Mutating a minibinder against flagellar assembly factor FliW

Target, FliW from Chloroflexota: MQRCDDPTVTLPAKEPSAMPNQLLERSLELTFPEGLVGYPEWSRFILEELPDGGPVAMLQSQDVEEISFLVTVPRLVCPSYAFDTPASVRQLLGLSAGQDPAALCMLVVRQDPLVITANLLGPLLYNPATGLAYQLVLSSSTYSAQHPVVPRGPGSRGD

Starting binder: SSFSFLIEYLRLVQNPDKIAEIIRKYRRYKRRRGTLTPEEEKEFRVLRKLVMLYRILRRQQQQ

All structures and effects on binding described here are computed predictions, not laboratory measurements.

1. K49→V, L53→Q and Q61→R: predicted binding deteriorates sharply versus the starting design, which remains the current lead. In binder helix 3, K49 lies against target E48 and P51 and hydrogen-bonds to the target E49 backbone, L53 rests on target L70, and Q61 meets target Q111. The variant cannot be placed reliably on the target. A polar glutamine facing leucine is a plausible cost, but any of the mutations could contribute.

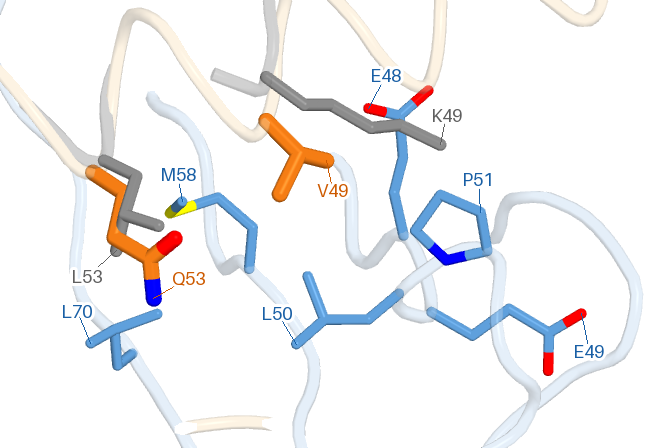
K49→V and L53→Q near target E48, P51 and L70, with old side chains gray, new ones orange and target residues blue. The close-ups each come from a single predicted structure, whose polar contacts are dashed; the description keeps to bonds found in a majority of the models.

2. The V46→Y, R48→Y, M52→H variant is predicted to bind the target worse. Binder positions 46 and 52 keep their respective contacts with target P51 and M58, and both Y48 and H52 hydrogen-bond to target Q60. However, the salt bridge from R48 to target E48 disappears, and the new neutral bonds may not repay that loss.

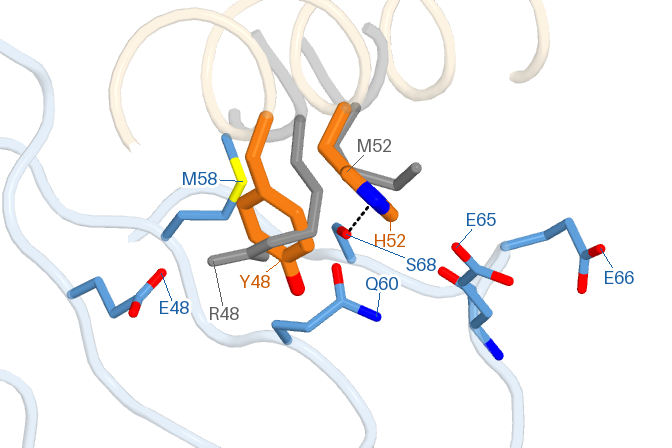
M52→H and R48→Y beside target E48, M58 and Q60.

3. Carrying L6→V, I7→L and K49→R, the binder is expected to attach far less firmly. In helix 1, L6 sits against target V56 and I116, and I7 against target L114, whereas their replacements only graze these residues. R49 trades the lysine's contacts for a salt bridge to target E48, and the binder shifts position. New contacts form elsewhere, but apparently cannot offset the loosened hydrophobic packing.

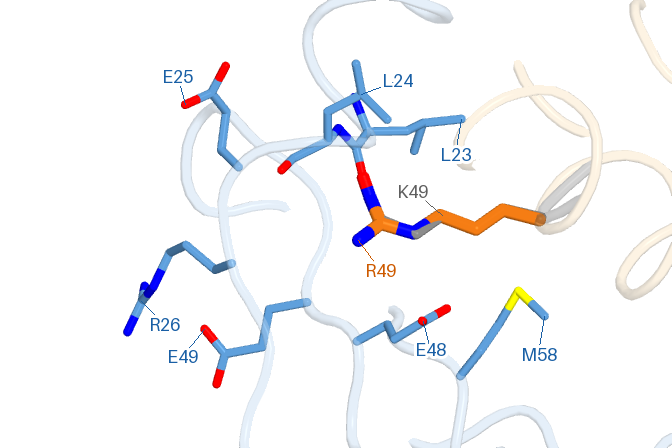
K49→R near target E48 and E49, with the old binder superimposed on the new pose.

4. Q61→H in the binder, compared with the current lead, produces roughly equivalent predicted binding. The glutamine near the end of helix 3 leans on target Q111, while histidine hardly reaches it. This suggests that the original contact contributes little.

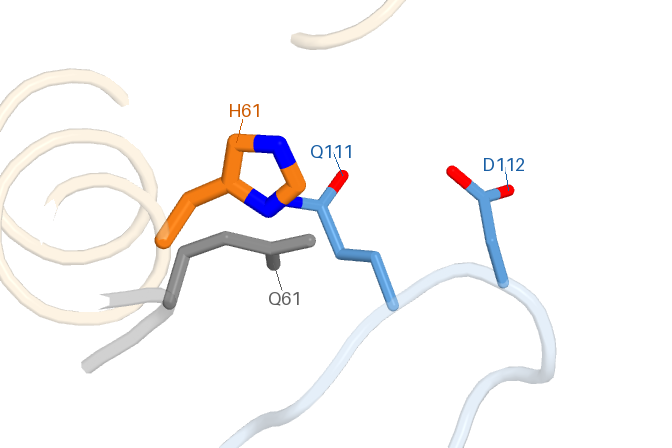
Q61→H beside target Q111 and D112.

5. S1→G, R59→K and Q63→R: modelled binding deteriorates versus the current lead. Binder R59 hydrogen-bonds to the backbone of target S68, whereas K59 turns to that of target E66. At the binder's ends, G1 and R63 merely brush the target. Binder K49 gains contact with target M58, but I7 loses target L114. That loss or the relocated hydrogen bond could explain the decline.

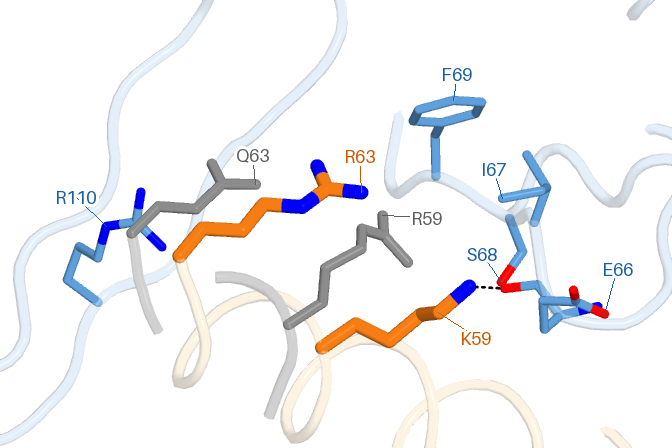
R59→K and Q63→R with target E66, S68 and R110.

6. The Y9→F, I56→A, L57→M variant is predicted to bind much worse. Without its hydroxyl, binder residue 9 cannot hydrogen-bond to the target P51 backbone, and it loses steady contact altogether. Alanine is too small to cover target S68, F69 and L70 as I56 does, and M57 gives up target V109 and Q111. Binder L6 also leaves target V56. Despite some new contacts, helices 1 and 3 both lose packing, so no single mutation can be blamed.

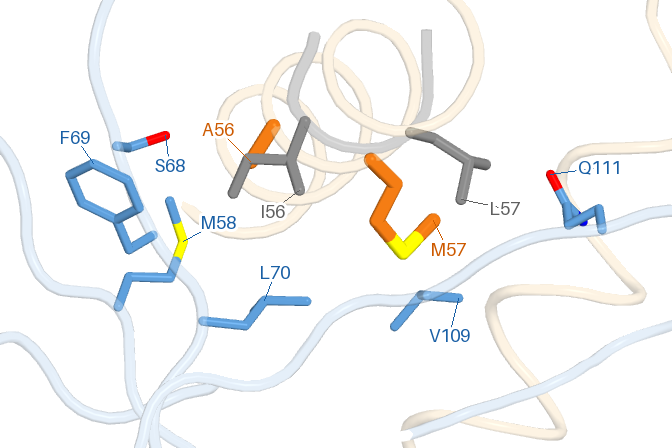
I56→A and L57→M near target S68, F69, L70 and V109.

7. Carrying Q14→E, the binder is expected to attach with about equal firmness. Glutamate has nearly the shape of glutamine, and from this helix 1 position it keeps both the packing and a hydrogen bond with target Q111. The added charge seems to matter little.

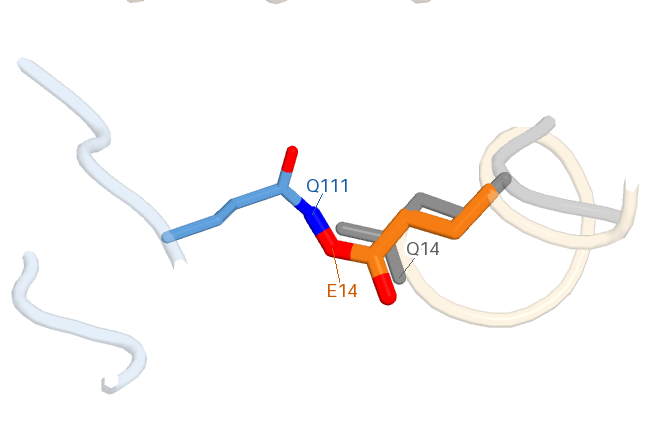
Q14→E beside target Q111.

8. S2→L, F5→Y and Q61→N in the binder produce tighter predicted binding, and this variant becomes the current lead. L2 stays on target P55, while Y5 only skims target D52, G53 and G54. The clearest change is at N61, whose shorter amide hydrogen-bonds to the backbone of target V109 and Q111 and lies against target R110 and Q111. Neighboring binder Q60 gains a bond to the target L107 backbone. These bonds plausibly secure the end of helix 3, although N61 is not tested alone.

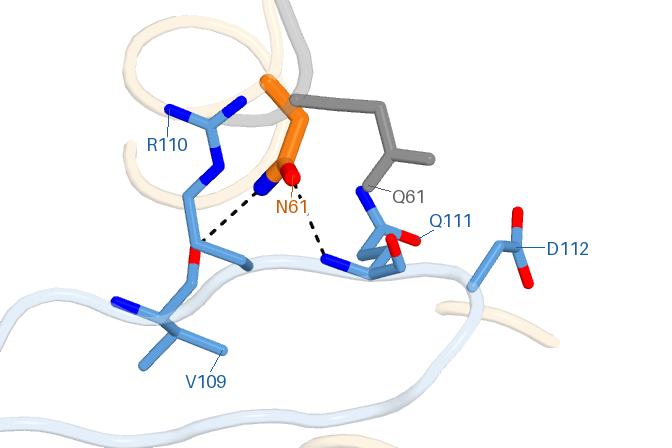
Q61→N alongside target V109, R110 and Q111.

9. I23→K: predicted binding holds steady versus the current lead. Neither side chain makes lasting contact with the target from this site in helix 2, which is probably why exchanging a hydrophobic residue for a charged one has so little effect.

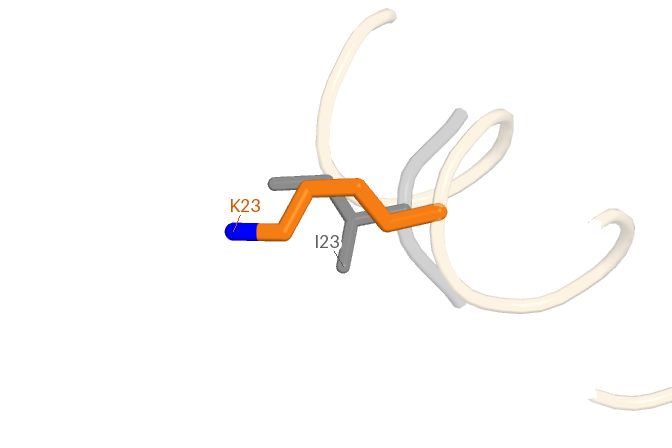
I23→K, with no target residue near enough to be drawn.

10. The R45→I, R48→H, Q60→M variant is computed to bind far worse. Binder residue 45 loses only a glancing contact with target L24, but H48 forfeits the salt bridge to target E48. M60 fits against target V108 and V109 and has a backbone hydrogen bond with target R110, yet it lacks the amide that bonds to the target L107 and V109 backbone. The polar losses at 48 and 60 are the likeliest causes.

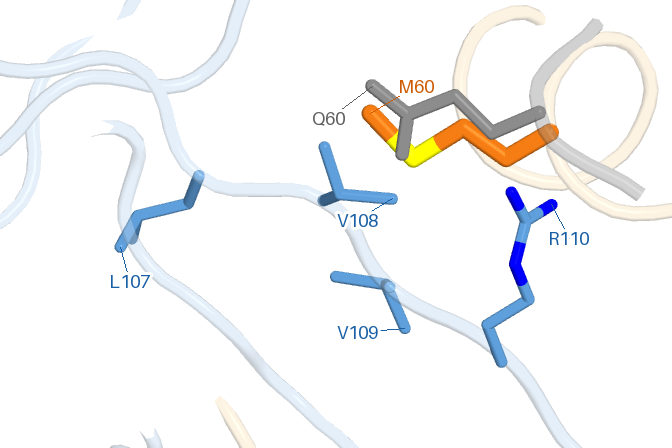
Q60→M alongside target L107, V108, V109 and R110.

11. Carrying Y5→K, K42→R and L53→N, the binder is expected to attach much less firmly. In the current lead, Y5 lies loosely by target D52, K42 touches target L24, and L53 nestles against target M58 and L70. No dependable arrangement emerges for the variant, so its contacts are unknown. As in variant 1, a polar residue at binder position 53 faces a hydrophobic surface, making it a natural suspect.

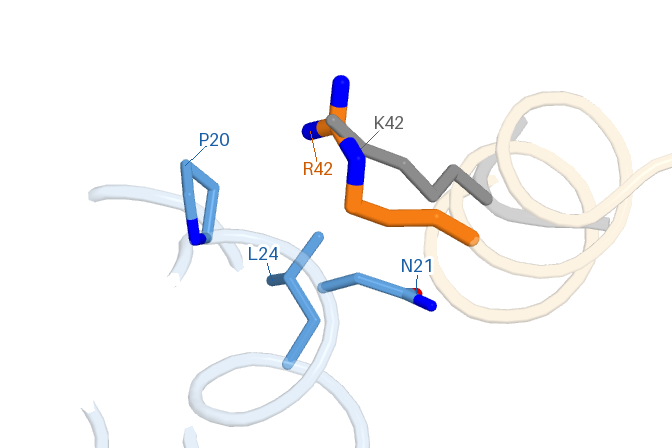
K42→R near target P20, N21 and L24.

12. Y54→H in the binder, compared with the current lead, produces equivalent modelled binding. Although it lies in helix 3, this position engages the target with neither ring. Binder Y9 stops packing against target D52, at no evident cost.

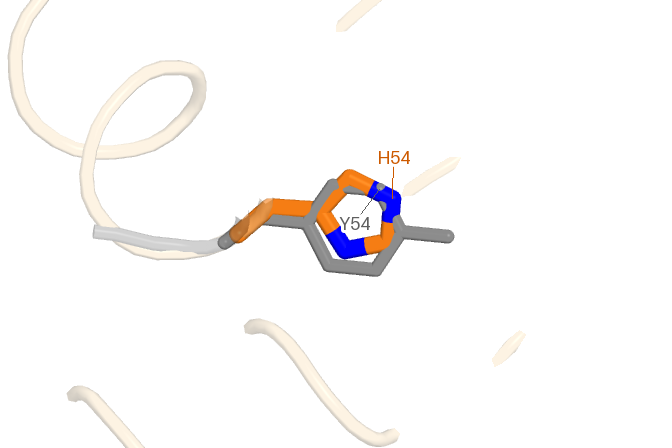
Y54→H, with no target residue within drawing distance.

13. I7→Y, Y9→F and L57→K: predicted binding deteriorates versus the current lead. Y7 covers target L114 and I116 and bonds to the target V149 backbone, and binder L10 gains packing too. Against this, F9 loses the hydrogen bonds to target P51 and D52, while K57 leaves hydrophobic target V109 to bond with target Q111, which binder Q14 releases. Phenylalanine at 9 again makes poor contact, suggesting that the hydroxyl holds the ring in place.

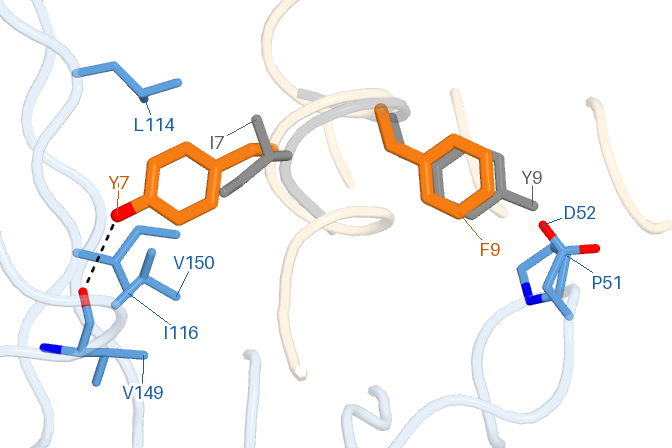
I7→Y and Y9→F with target P51, D52, L114, I116 and V149.

14. The K49→I variant is predicted to bind the target about as well. Isoleucine gives up the lysine's contact with target E48 and its bond to the target E49 backbone, settling instead on target L50 and P51. Binder Q60 also loses its bond to target L107. Nonpolar packing may compensate, and lysine itself appears dispensable here.

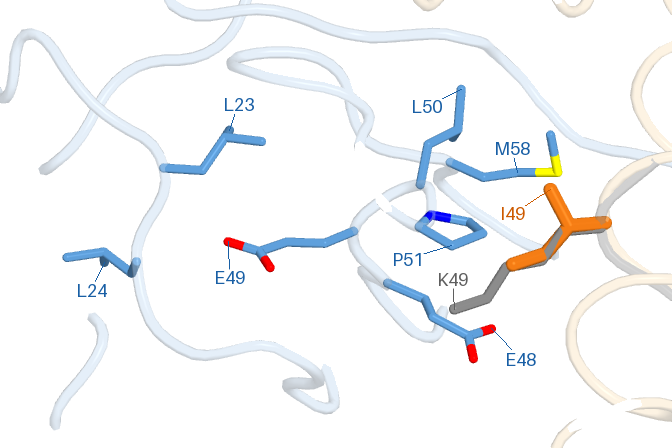
K49→I beside target E48, E49, L50 and P51.

15. Carrying L53→V, the binder is expected to attach less firmly. Leucine reaches target M58 and L70, whereas valine, one carbon shorter, scarcely meets either. This single mutation suggests that hydrophobicity is not enough and the side chain also needs length. Valine's lower preference for helices may add to the cost.

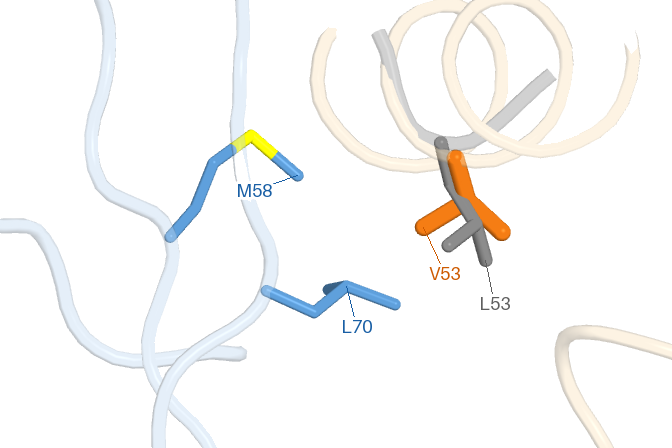
L53→V facing target M58 and L70.

16. F3→Y, Y5→E and V46→L in the binder, compared with the current lead, produce looser predicted binding. F3 occupies a largely nonpolar patch formed by target P55, V56, T72, V77 and V149. Y3 keeps only the last of these and moves toward target I116, V150 and P151, perhaps because its hydroxyl suits the patch poorly. E5 meets target G54 and V56, and L46 stays on target P51. Binder L2 picks up target T72 and V149, apparently without making up for the displaced ring.

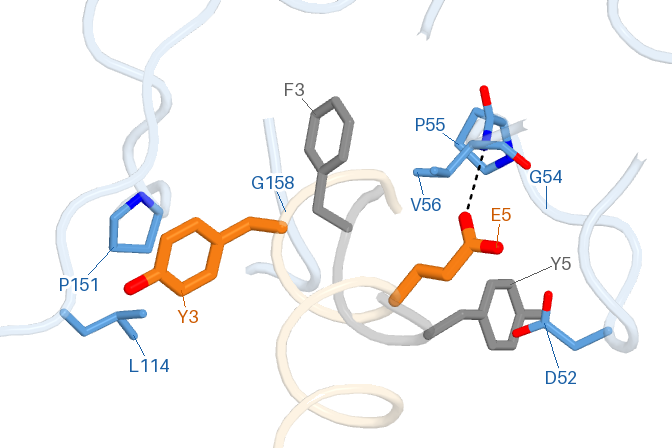
F3→Y and Y5→E near target G54, P55, V56 and P151.

17. L10→I: predicted binding improves over the current lead, and this variant takes its place. Leucine in helix 1 contacts target V109, and isoleucine keeps that contact while adding target L114. The two side chains are the same size, so the gain probably comes from branching that better fits this hydrophobic surface. Binder Y9 loses its packing on target D52, a loss also tolerated in variant 12.

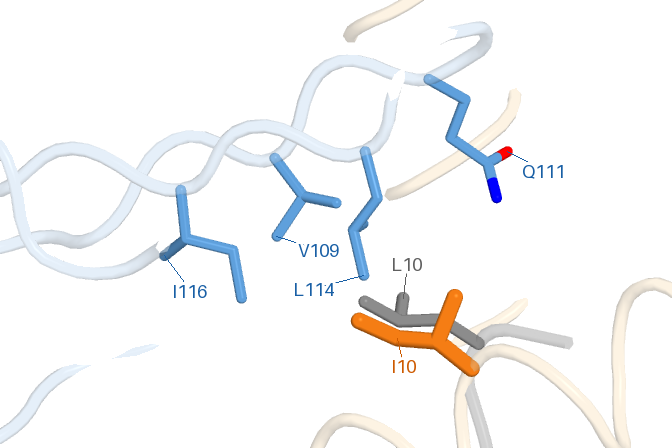
L10→I among target V109, Q111, L114 and I116.

18. The K42→R variant is computed to bind about as well as the current lead. The positive charge is conserved, and neither residue holds a steady target contact in this background. This makes K42→R a less likely cause of the decline in variant 11.

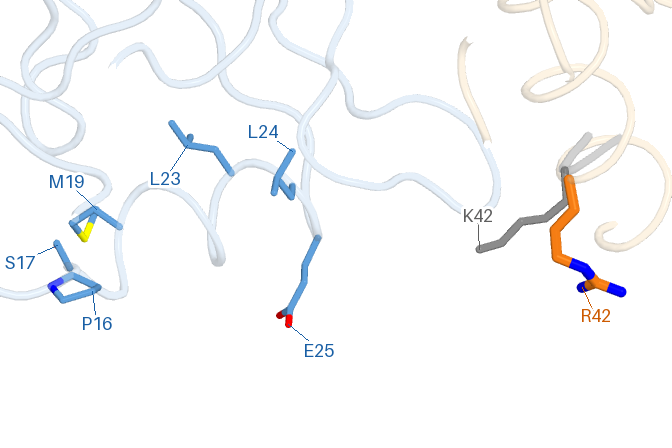
K42→R near target L23, L24 and E25.

19. Carrying Q14→K, the binder is expected to attach with much the same firmness, so the current lead stands. Lysine exchanges the hydrogen bond and packing with target Q111 for a salt bridge to target D112. One polar interaction seems to be worth about as much as the other.

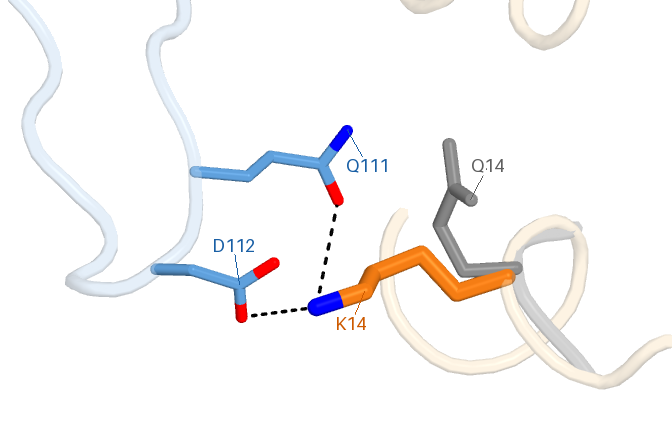
Q14→K beside target Q111 and D112.

The best design is variant 17, which carries S2→L, F5→Y, L10→I and Q61→N. It is predicted to bind better than the starting design, and its interface is modelled with confidence.

Final binder: SLFSYLIEYIRLVQNPDKIAEIIRKYRRYKRRRGTLTPEEEKEFRVLRKLVMLYRILRRQNQQ

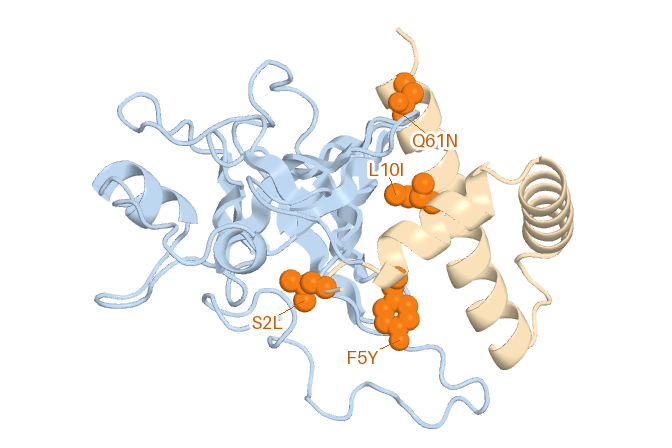
The final complex, with the target pale blue, the binder pale orange and side chains that differ from the start as orange spheres.

The predictions favor a binder that covers FliW's hydrophobic patches with closely fitted side chains. Near the binder's N terminus, that means phenylalanine at 3 for the patch around target V56 and V77, leucine at 6 for target V56, and isoleucines at 7 and 10 for target L114 and its surroundings. In helix 3, it means leucine at 53 for target L70, isoleucine at 56 for target S68 through L70, and leucine at 57 for target V109. Of these preferences, only those at 10 and 53 rest on single mutations.

Around this core, the predictions favor specific polar partners: tyrosine at 9 for target P51 and D52, arginine at 48 for target E48, and glutamine at 60 with asparagine at 61 for the backbone around target V109 and Q111. Binder positions 14, 23, 42 and 54 tolerate the single mutations tried, and 49 accepts isoleucine. The changes to avoid are those that accompany weaker predicted binding: a shorter or polar residue at 53, smaller ones at 6 or 56, a charge at 57, a hydroxyl added at 3 or removed at 9, and loss of the salt bridge at 48 or the amide at 60.